User: The target is a DUF427 domain-containing protein.

Target sequence: MAIAKWNGVVLAESESVKEIEGNLYFPPESVNKEYLRESDTRSTCPWKGLAHYFDIVVNGEDNNDAAWSYPEPKEAAKEITGHFAFWKGVEVIP

Starting nanobody: QVQLVETGGGLVQPGGSLRLSCTASGFNVRNWSQTWYRQAPGKQRELVAVIHFGGSGTNYTDSVRGRFTISRDNTKNMVYLQMNSLKPEDTAVYYCNVMFLDSWGQGTQVTVSS

Here is the predicted structure of the unmutated complex.
């Protein structure tokens, strides 16, 4: 059971995470969307494709661009389609 | 607990108007982009309109531009599609969606016929 937490709340919890390059990717249905806000930030991985970023908003405090996801990944990364990963001070417990 | 429910479809004459509604729960519509799609019998689901997160940025497929307007009510957590000057070619089941939702609801049927 992997858990992602920030600022006193559970952002995601799943037994079905995927680990890629040291990051845990949480299935989209396991993520609490009430705490997420889309961001205009993008990055491109040569083999995973275009990443979308998200702010985490908890109790009026923002952690900008603290989550990312590949909604339309390249073939080699299709197993993590729509999964979310976290960084920037989010506690991720495998 | 994430859910999008489409309503407001019906039978209307060519040139008529309908307003479709998408009721959201489990997330805040102001924080996410929403999309309307439609699917006519025997055809693939096609994009109709997008409303971008946070603001009022919108985009439309060419066949509806100038006739359809997507909008959002953050207080009611709803997204709308105002459809004017309807044509028989607009006949389809209409669906609303958000990027993290992997399934489709029942949609709402729009039929444009004399």
């Amino acid at each position: 059971m992997a858990i992602a937490k920030w600022n006193g709340v559970v952002l995601a919890e799943s037994e079905s995470v995927k680990e890629i390059e040291g990051n845990l990717y949480f299935p989209p249905e396991s993520v609490n969307k009430e705490y997420l806000r889309e961001s205009d930030t993008r990055s491109t991985c040569p083999w995973k494709g275009l990443a979308h970023y998200f702010d985490i908003v908890v109790n009026g405090e923002d952690n900008n661009d603290a989550a990312w996801s590949y909604p339309e990944p390249k073939e080699a990364a299709k197993e993590i389609t729509g999964h979310f990963a976290f960084w920037k001070g989010v506690e991720v417990i495998p | 607990q994430v859910q999008l429910v489409e309503t407001g479809g019906g039978l209307v004459q060519p040139g008529g108007s309908l307003r479709l509604s998408c009721t959201a729960s489990g997330f805040n519509v102001r924080n996410w982009s929403q999309t309307w799609y439609r699917q006519a019998p025997g055809k693939q689901r096609e994009l109709v309109a997008v409303i971008h997160f946070g603001g009022s940025g919108t985009n439309y497929t060419d066949s509806v531009r100038g006739r359809f307007t997507i909008s959002r009510d953050n207080t009611k957590n709803m997204v709308y599609l105002q459809m004017n000057s309807l044509k028989p070619e607009d006949t389809a089941v209409y669906y609303c969606n958000v990027m993290f939702l992997d399934s489709w609801g029942q949609g709402t049927q729009v039929t444009v016929s004399s």

All structures and binding outcomes here are predictions, with no measured affinities behind them.

What does G26K/N31W do, numbering the residues sequentially along each chain?

Reply: The pair is predicted to improve binding, so this candidate becomes the working design. Both edits lie in CDR1. Position 26 only grazes target K33 and E34, as glycine or lysine. N31 rests against target R37 and forms a backbone hydrogen bond with E38; W31 keeps both and also reaches target L36 and V57. The broad indole plausibly covers more nonpolar surface on these strands, although the edits are not tested separately here.

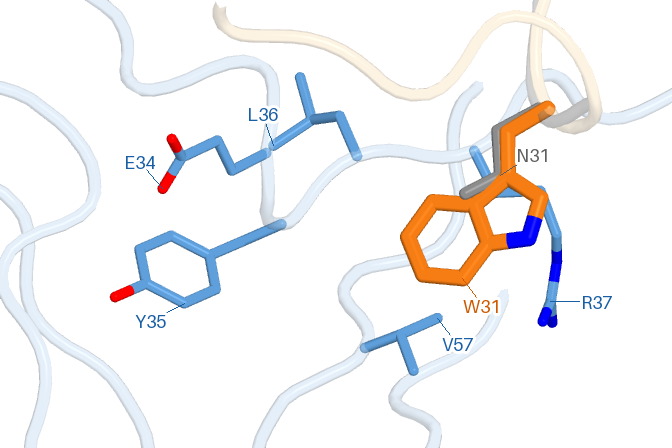
N31W beside target L36, R37 and V57, with the old side chain gray, the new one orange and target residues blue. The close-ups each come from a single predicted structure, whose polar contacts are dashed; the description keeps to bonds found in a majority of the models.

User: What happens with W32Y?

Reply: It is predicted to weaken binding sharply. W32, in CDR1, lies against target L36, E38, F54 and F84 and hydrogen-bonds to the L36 backbone. With tyrosine, no reliable binding arrangement emerges. Aromatic character alone seems insufficient: the site may need the indole's size and the placement of its NH donor. W32 stays.

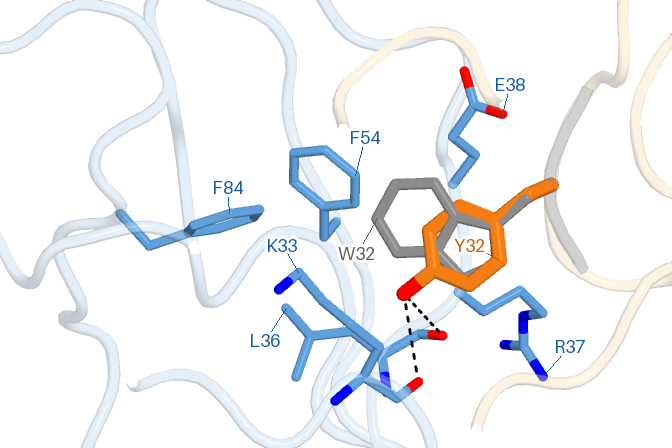
W32Y with target L36, E38, F54 and F84.

User: How does K26W fare?

Reply: The modelled interface deteriorates, and the working design keeps K26. The lysine only brushes target K33 and E34. Tryptophan settles against K33, but binder V2 and F27 both lose their contacts with that residue. The new ring may simply displace neighbours that already cover it well.

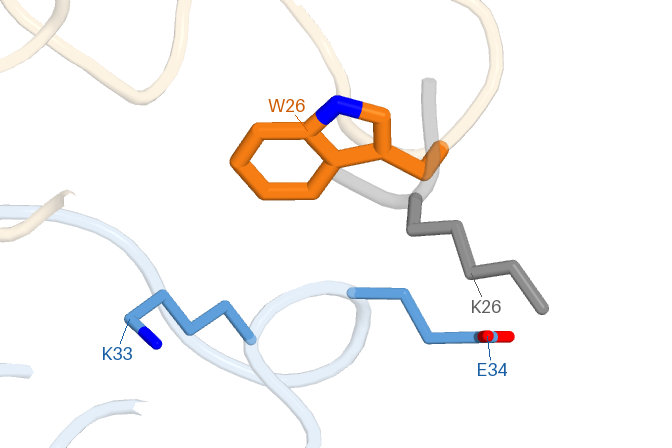
K26W near target K33 and E34.

User: What about W32E/F100H?

Reply: This candidate is predicted to impair binding severely and is dropped. Binder W32 and F100, the latter in CDR3, both touch target F84, and F100 also lies against target K33. After the edits, the complex cannot be placed with confidence. Both replacements are more polar, and glutamate could bring a negative charge close to target E38, but their separate effects are unknown.

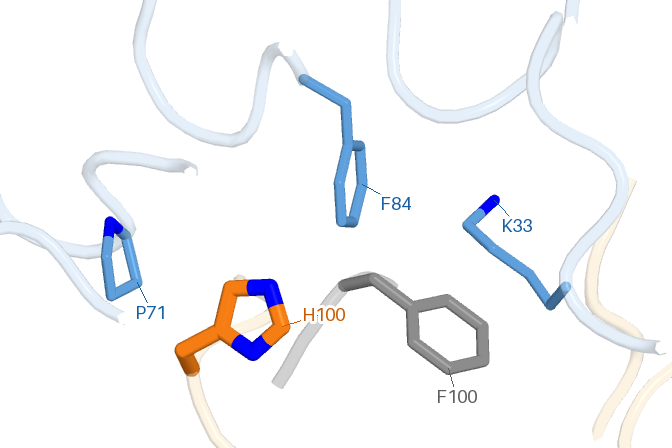
F100H, laid onto the earlier design's pose, with target K33, P71 and F84.

User: And F53L, in CDR2?

Reply: The modelled interaction gets weaker, so F53 remains. Its ring spans target E38, S39 and D40, where a strand runs into a loop, whereas leucine reaches only E38. Although this stretch is polar, a flat ring can lie along its backbone and side-chain carbons, and the branched leucine apparently covers too little of it.

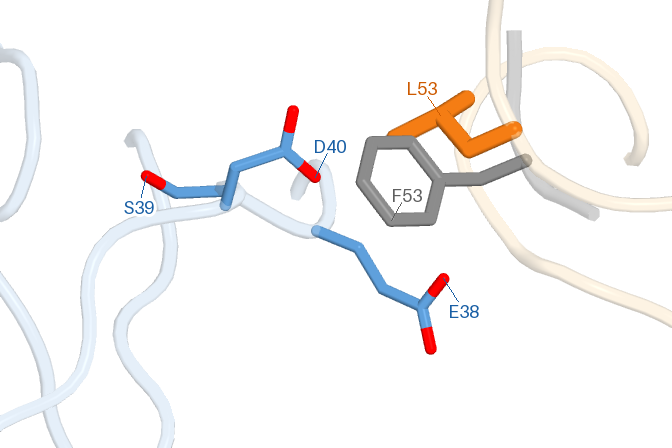
F53L beside target E38, S39 and D40.

User: What comes of F53Y/F100D?

Reply: Together they are predicted to weaken binding, and neither is kept. Y53 preserves the contacts with target E38, S39 and D40 and adds hydrogen bonds to the side chain and backbone of D40. D100 gives up target K33 and F84 for H52 and F54, hydrogen-bonding to H52, while binder L101 picks up K33. However, the aspartate sits near the negatively charged target E38. That repulsion may outweigh the new hydrogen bonds, though the tyrosine's own effect is unresolved.

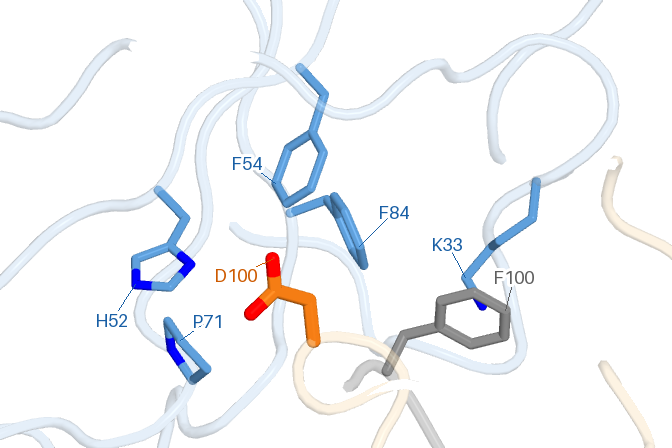
F100D with target K33, H52, F54, P71 and F84.

User: What does F100L do?

Reply: Leucine is predicted to strengthen binding, and it joins the working design. Where F100 touches target K33 and F84, L100 nestles among target E38, H52, F54 and P71. Nearby contacts shift too: binder L101 meets target K33, binder Q1 meets target E29, and binder M99 leaves target P71. A compact, uncharged side chain seems to suit this site, lying against its rings without repelling E38.

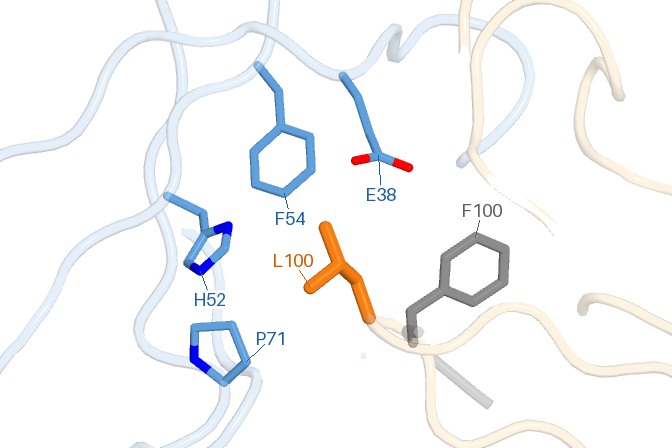
F100L, with the old binder laid onto the new pose, among target E38, H52, F54 and P71.

User: How about F53Y/L100R?

Reply: The modelled interface deteriorates greatly, leaving the working design as it is. F53 covers target E38 to D40 and L100 occupies the site by target H52, F54 and P71, but the edited binder finds no dependable pose. Arginine may be too long and too strongly charged for the leucine's place. Y53 keeps its contacts in the F53Y/F100D candidate, which casts suspicion on R100 without isolating it.

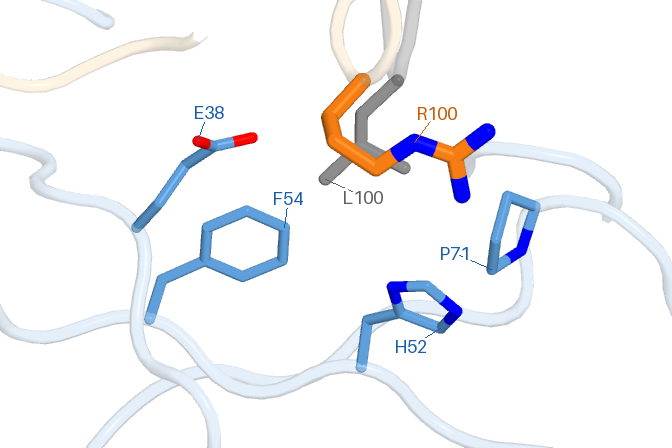
L100R with target E38, H52, F54 and P71.

User: What if K26G restores the starting residue?

Reply: Predicted binding is essentially unchanged, and the working design retains K26. In this pose, binder residue 26 forms a hydrogen bond with target E34 through the two backbones, which glycine does equally well. Binder Q1 loses its contact with target E29 at no evident cost. The lysine side chain therefore looks dispensable, pointing to N31W as the likelier source of the first gain.

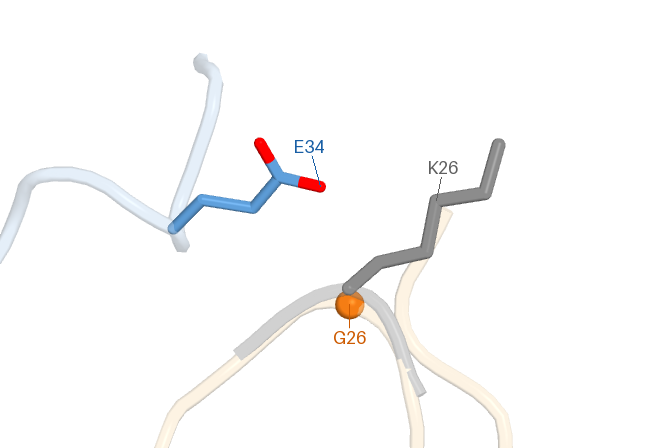
K26G next to target E34.

User: What is the outcome for W31E/L101Y?

Reply: A large loss of binding is predicted, so both edits are discarded. In the working design, W31 lies on target R37 and V57 and shares a backbone hydrogen bond with E38, while L101 in CDR3 touches target K33 and F84. The candidate has no trustworthy pose. Glutamate might in principle pair with R37, but it lacks the indole's nonpolar face, and tyrosine may crowd the leucine's place. Either edit could be responsible.

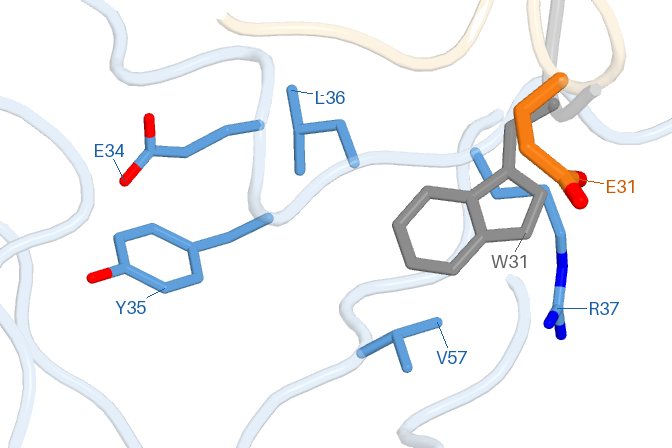
W31E near target L36, R37 and V57.

User: And K26G/M99S?

Reply: The modelled interaction gets stronger, making this the new working design. G26 keeps the backbone hydrogen bond to target E34, and binder Q1 again lets go of target E29. Since K26G alone is neutral on the same background, the gain probably comes from M99S. Yet neither methionine nor serine at this CDR3 position touches the target consistently, so the contacts do not explain it. An effect on loop shape is only a guess.

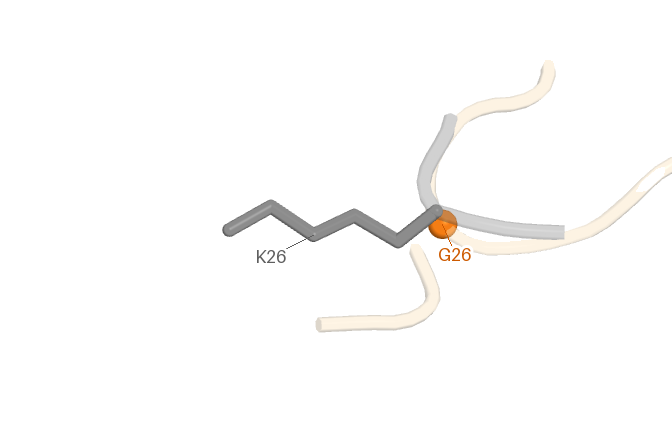
K26G, with no target residue close enough to be drawn.

User: How does F53H/L100K turn out?

Reply: It is predicted to impair binding greatly and is not adopted. H53 touches target E38 and hydrogen-bonds to D40, but loses the phenylalanine's broad coverage of S39 and D40. K100 forms a salt bridge with target E38 and still touches H52, yet leaves F54 and P71 and approaches the positively charged target R42. The new polar bonds apparently cannot repay the lost packing and possible repulsion, however the cost divides between the edits.

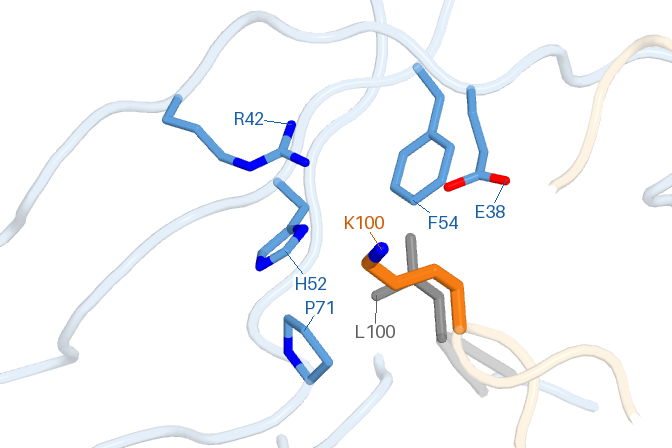
L100K with target E38, R42, H52, F54 and P71.

User: What does F53G give?

Reply: Predicted binding weakens substantially, and F53 is retained. Glycine has no side chain to lay across target E38, S39 and D40, and makes no lasting target contact. Binder S33 gains a hydrogen bond to E38, which does not compensate. Taken with F53L, this suggests that coverage matters here: losing part of it hurts, and losing all of it hurts more.

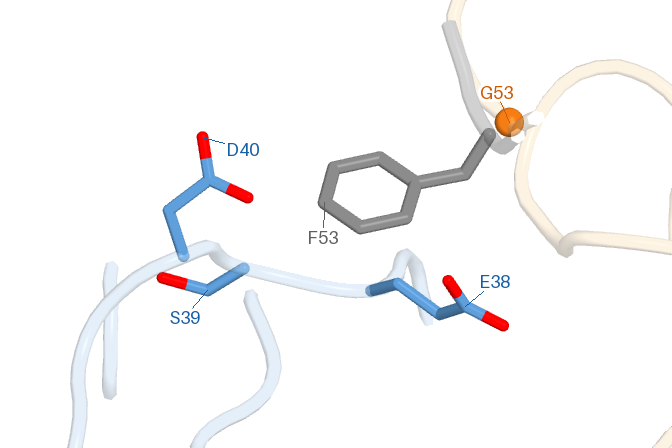
F53G beside target E38, S39 and D40.

User: What about F27Y/L100N?

Reply: With these edits the modelled interaction gets much weaker, so the working design stands. In CDR1, Y27 rests on target K33 just as F27 does. N100, however, keeps only target P71, giving up the leucine's contacts with E38, H52 and F54. Asparagine is close to leucine in size but polar, making it the likelier cause, although a cost from Y27 cannot be excluded.

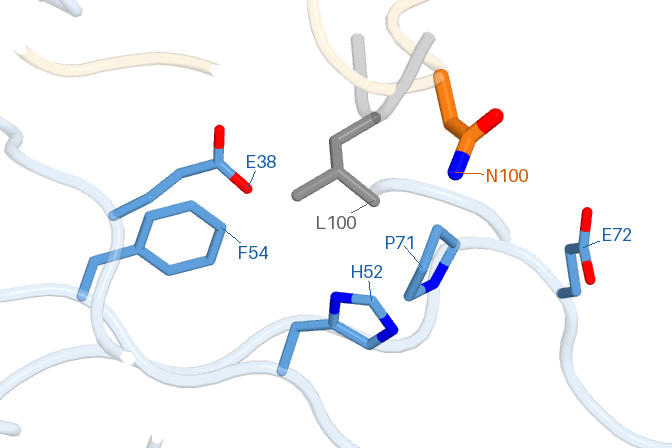
L100N with target E38, H52, F54, P71 and E72.

User: What happens when W31N/L100F brings back two starting residues?

Reply: The reversal is predicted to impair binding and is not carried forward. N31 keeps target R37 and the backbone hydrogen bond with E38, but loses V57. F100 now touches target H52, F54, S69, P71 and F84, though not E38, and binder N28 gains a hydrogen bond to the target E34 backbone. The outcome agrees with the earlier gains involving W31 and L100, without separating their shares.

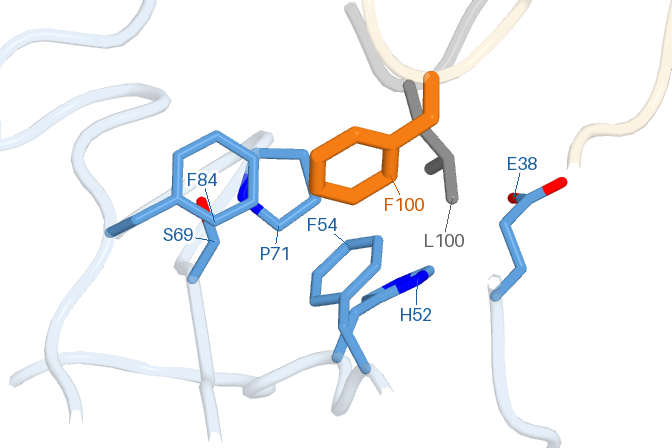
L100F among target E38, H52, F54, S69, P71 and F84.

User: And L100F/L101M?

Reply: Here the modelled interface deteriorates markedly, and both leucines stay. F100 again trades target E38 for S69 and F84 while keeping H52, F54 and P71. M101 touches target K33 as L101 does, and binder S33 gains a hydrogen bond to E38. These contacts do not account for so large a drop. The bulkier ring or the more flexible methionine may fit less well, and touching more residues evidently guarantees nothing.

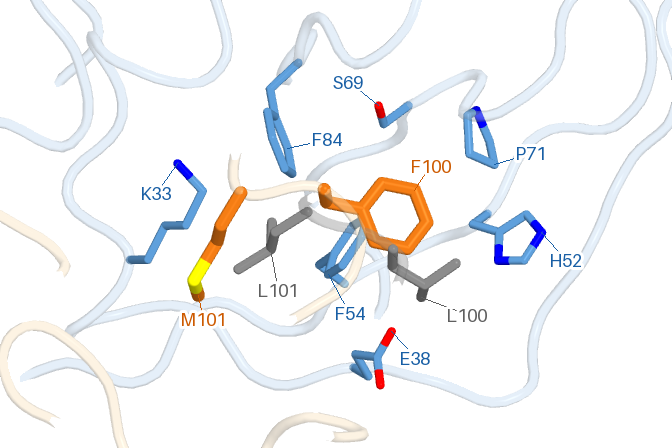
L100F/L101M with target K33, E38, H52, F54, P71 and F84.

User: What does L100T do?

Reply: Threonine is predicted to weaken binding, so L100 is kept. Leucine fits closely against target E38, H52, F54 and P71, whereas threonine only skims E38, H52 and P71 and misses F54. It is probably too short and too polar to fill the site.

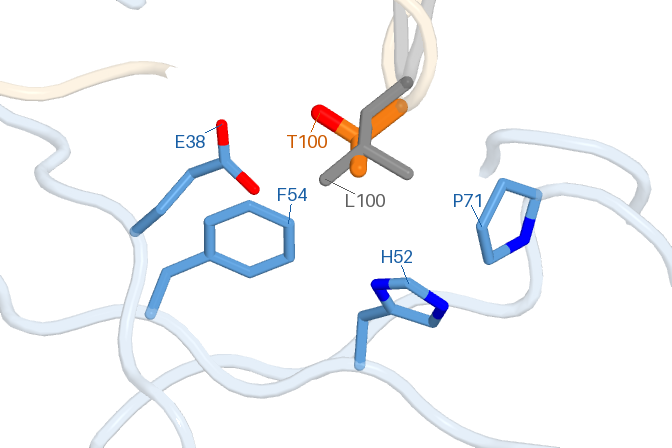
L100T with target E38, H52, F54 and P71.

User: Which design comes out best overall?

Reply: The working design reached with K26G/M99S does. It differs from the start by N31W/M99S/F100L, with position 26 back to glycine. It is predicted to bind far better than the starting nanobody, and its interface is modelled with confidence.

Final sequence: QVQLVETGGGLVQPGGSLRLSCTASGFNVRWWSQTWYRQAPGKQRELVAVIHFGGSGTNYTDSVRGRFTISRDNTKNMVYLQMNSLKPEDTAVYYCNVSLLDSWGQGTQVTVSS

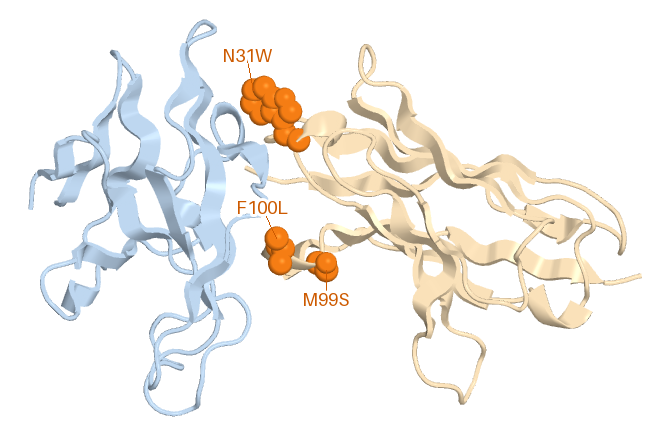
The whole final complex, with the target pale blue, the binder pale orange and side chains that differ from the start as orange spheres.

User: What does this target want from a binder?

Reply: The predictions favor well-fitted aromatic and aliphatic side chains around target E38 and F54, supported by backbone hydrogen bonds. In CDR1, they favor tryptophan at 32, against target L36, E38, F54 and F84, where even tyrosine is a poor substitute. Tryptophan also appears preferable at 31, over target R37 and V57. Binder position 53 does best with phenylalanine spanning target E38 to D40, and position 100 with leucine among target E38, H52, F54 and P71.

Binder V2, F27 and L101 cover target K33. Binder G26 bonds to target E34 through its backbone, as W31 and S33 do to target E38. Serine is favored over methionine at 99, for reasons the contacts leave open.

The predictions argue against a bulky ring at 26, a smaller side chain at 53, and either phenylalanine or threonine in place of L100. Every candidate with a charged or polar residue at 100 fares worse, although most carry a second edit. On this surface, a new hydrogen bond or salt bridge is not expected to make up for lost packing.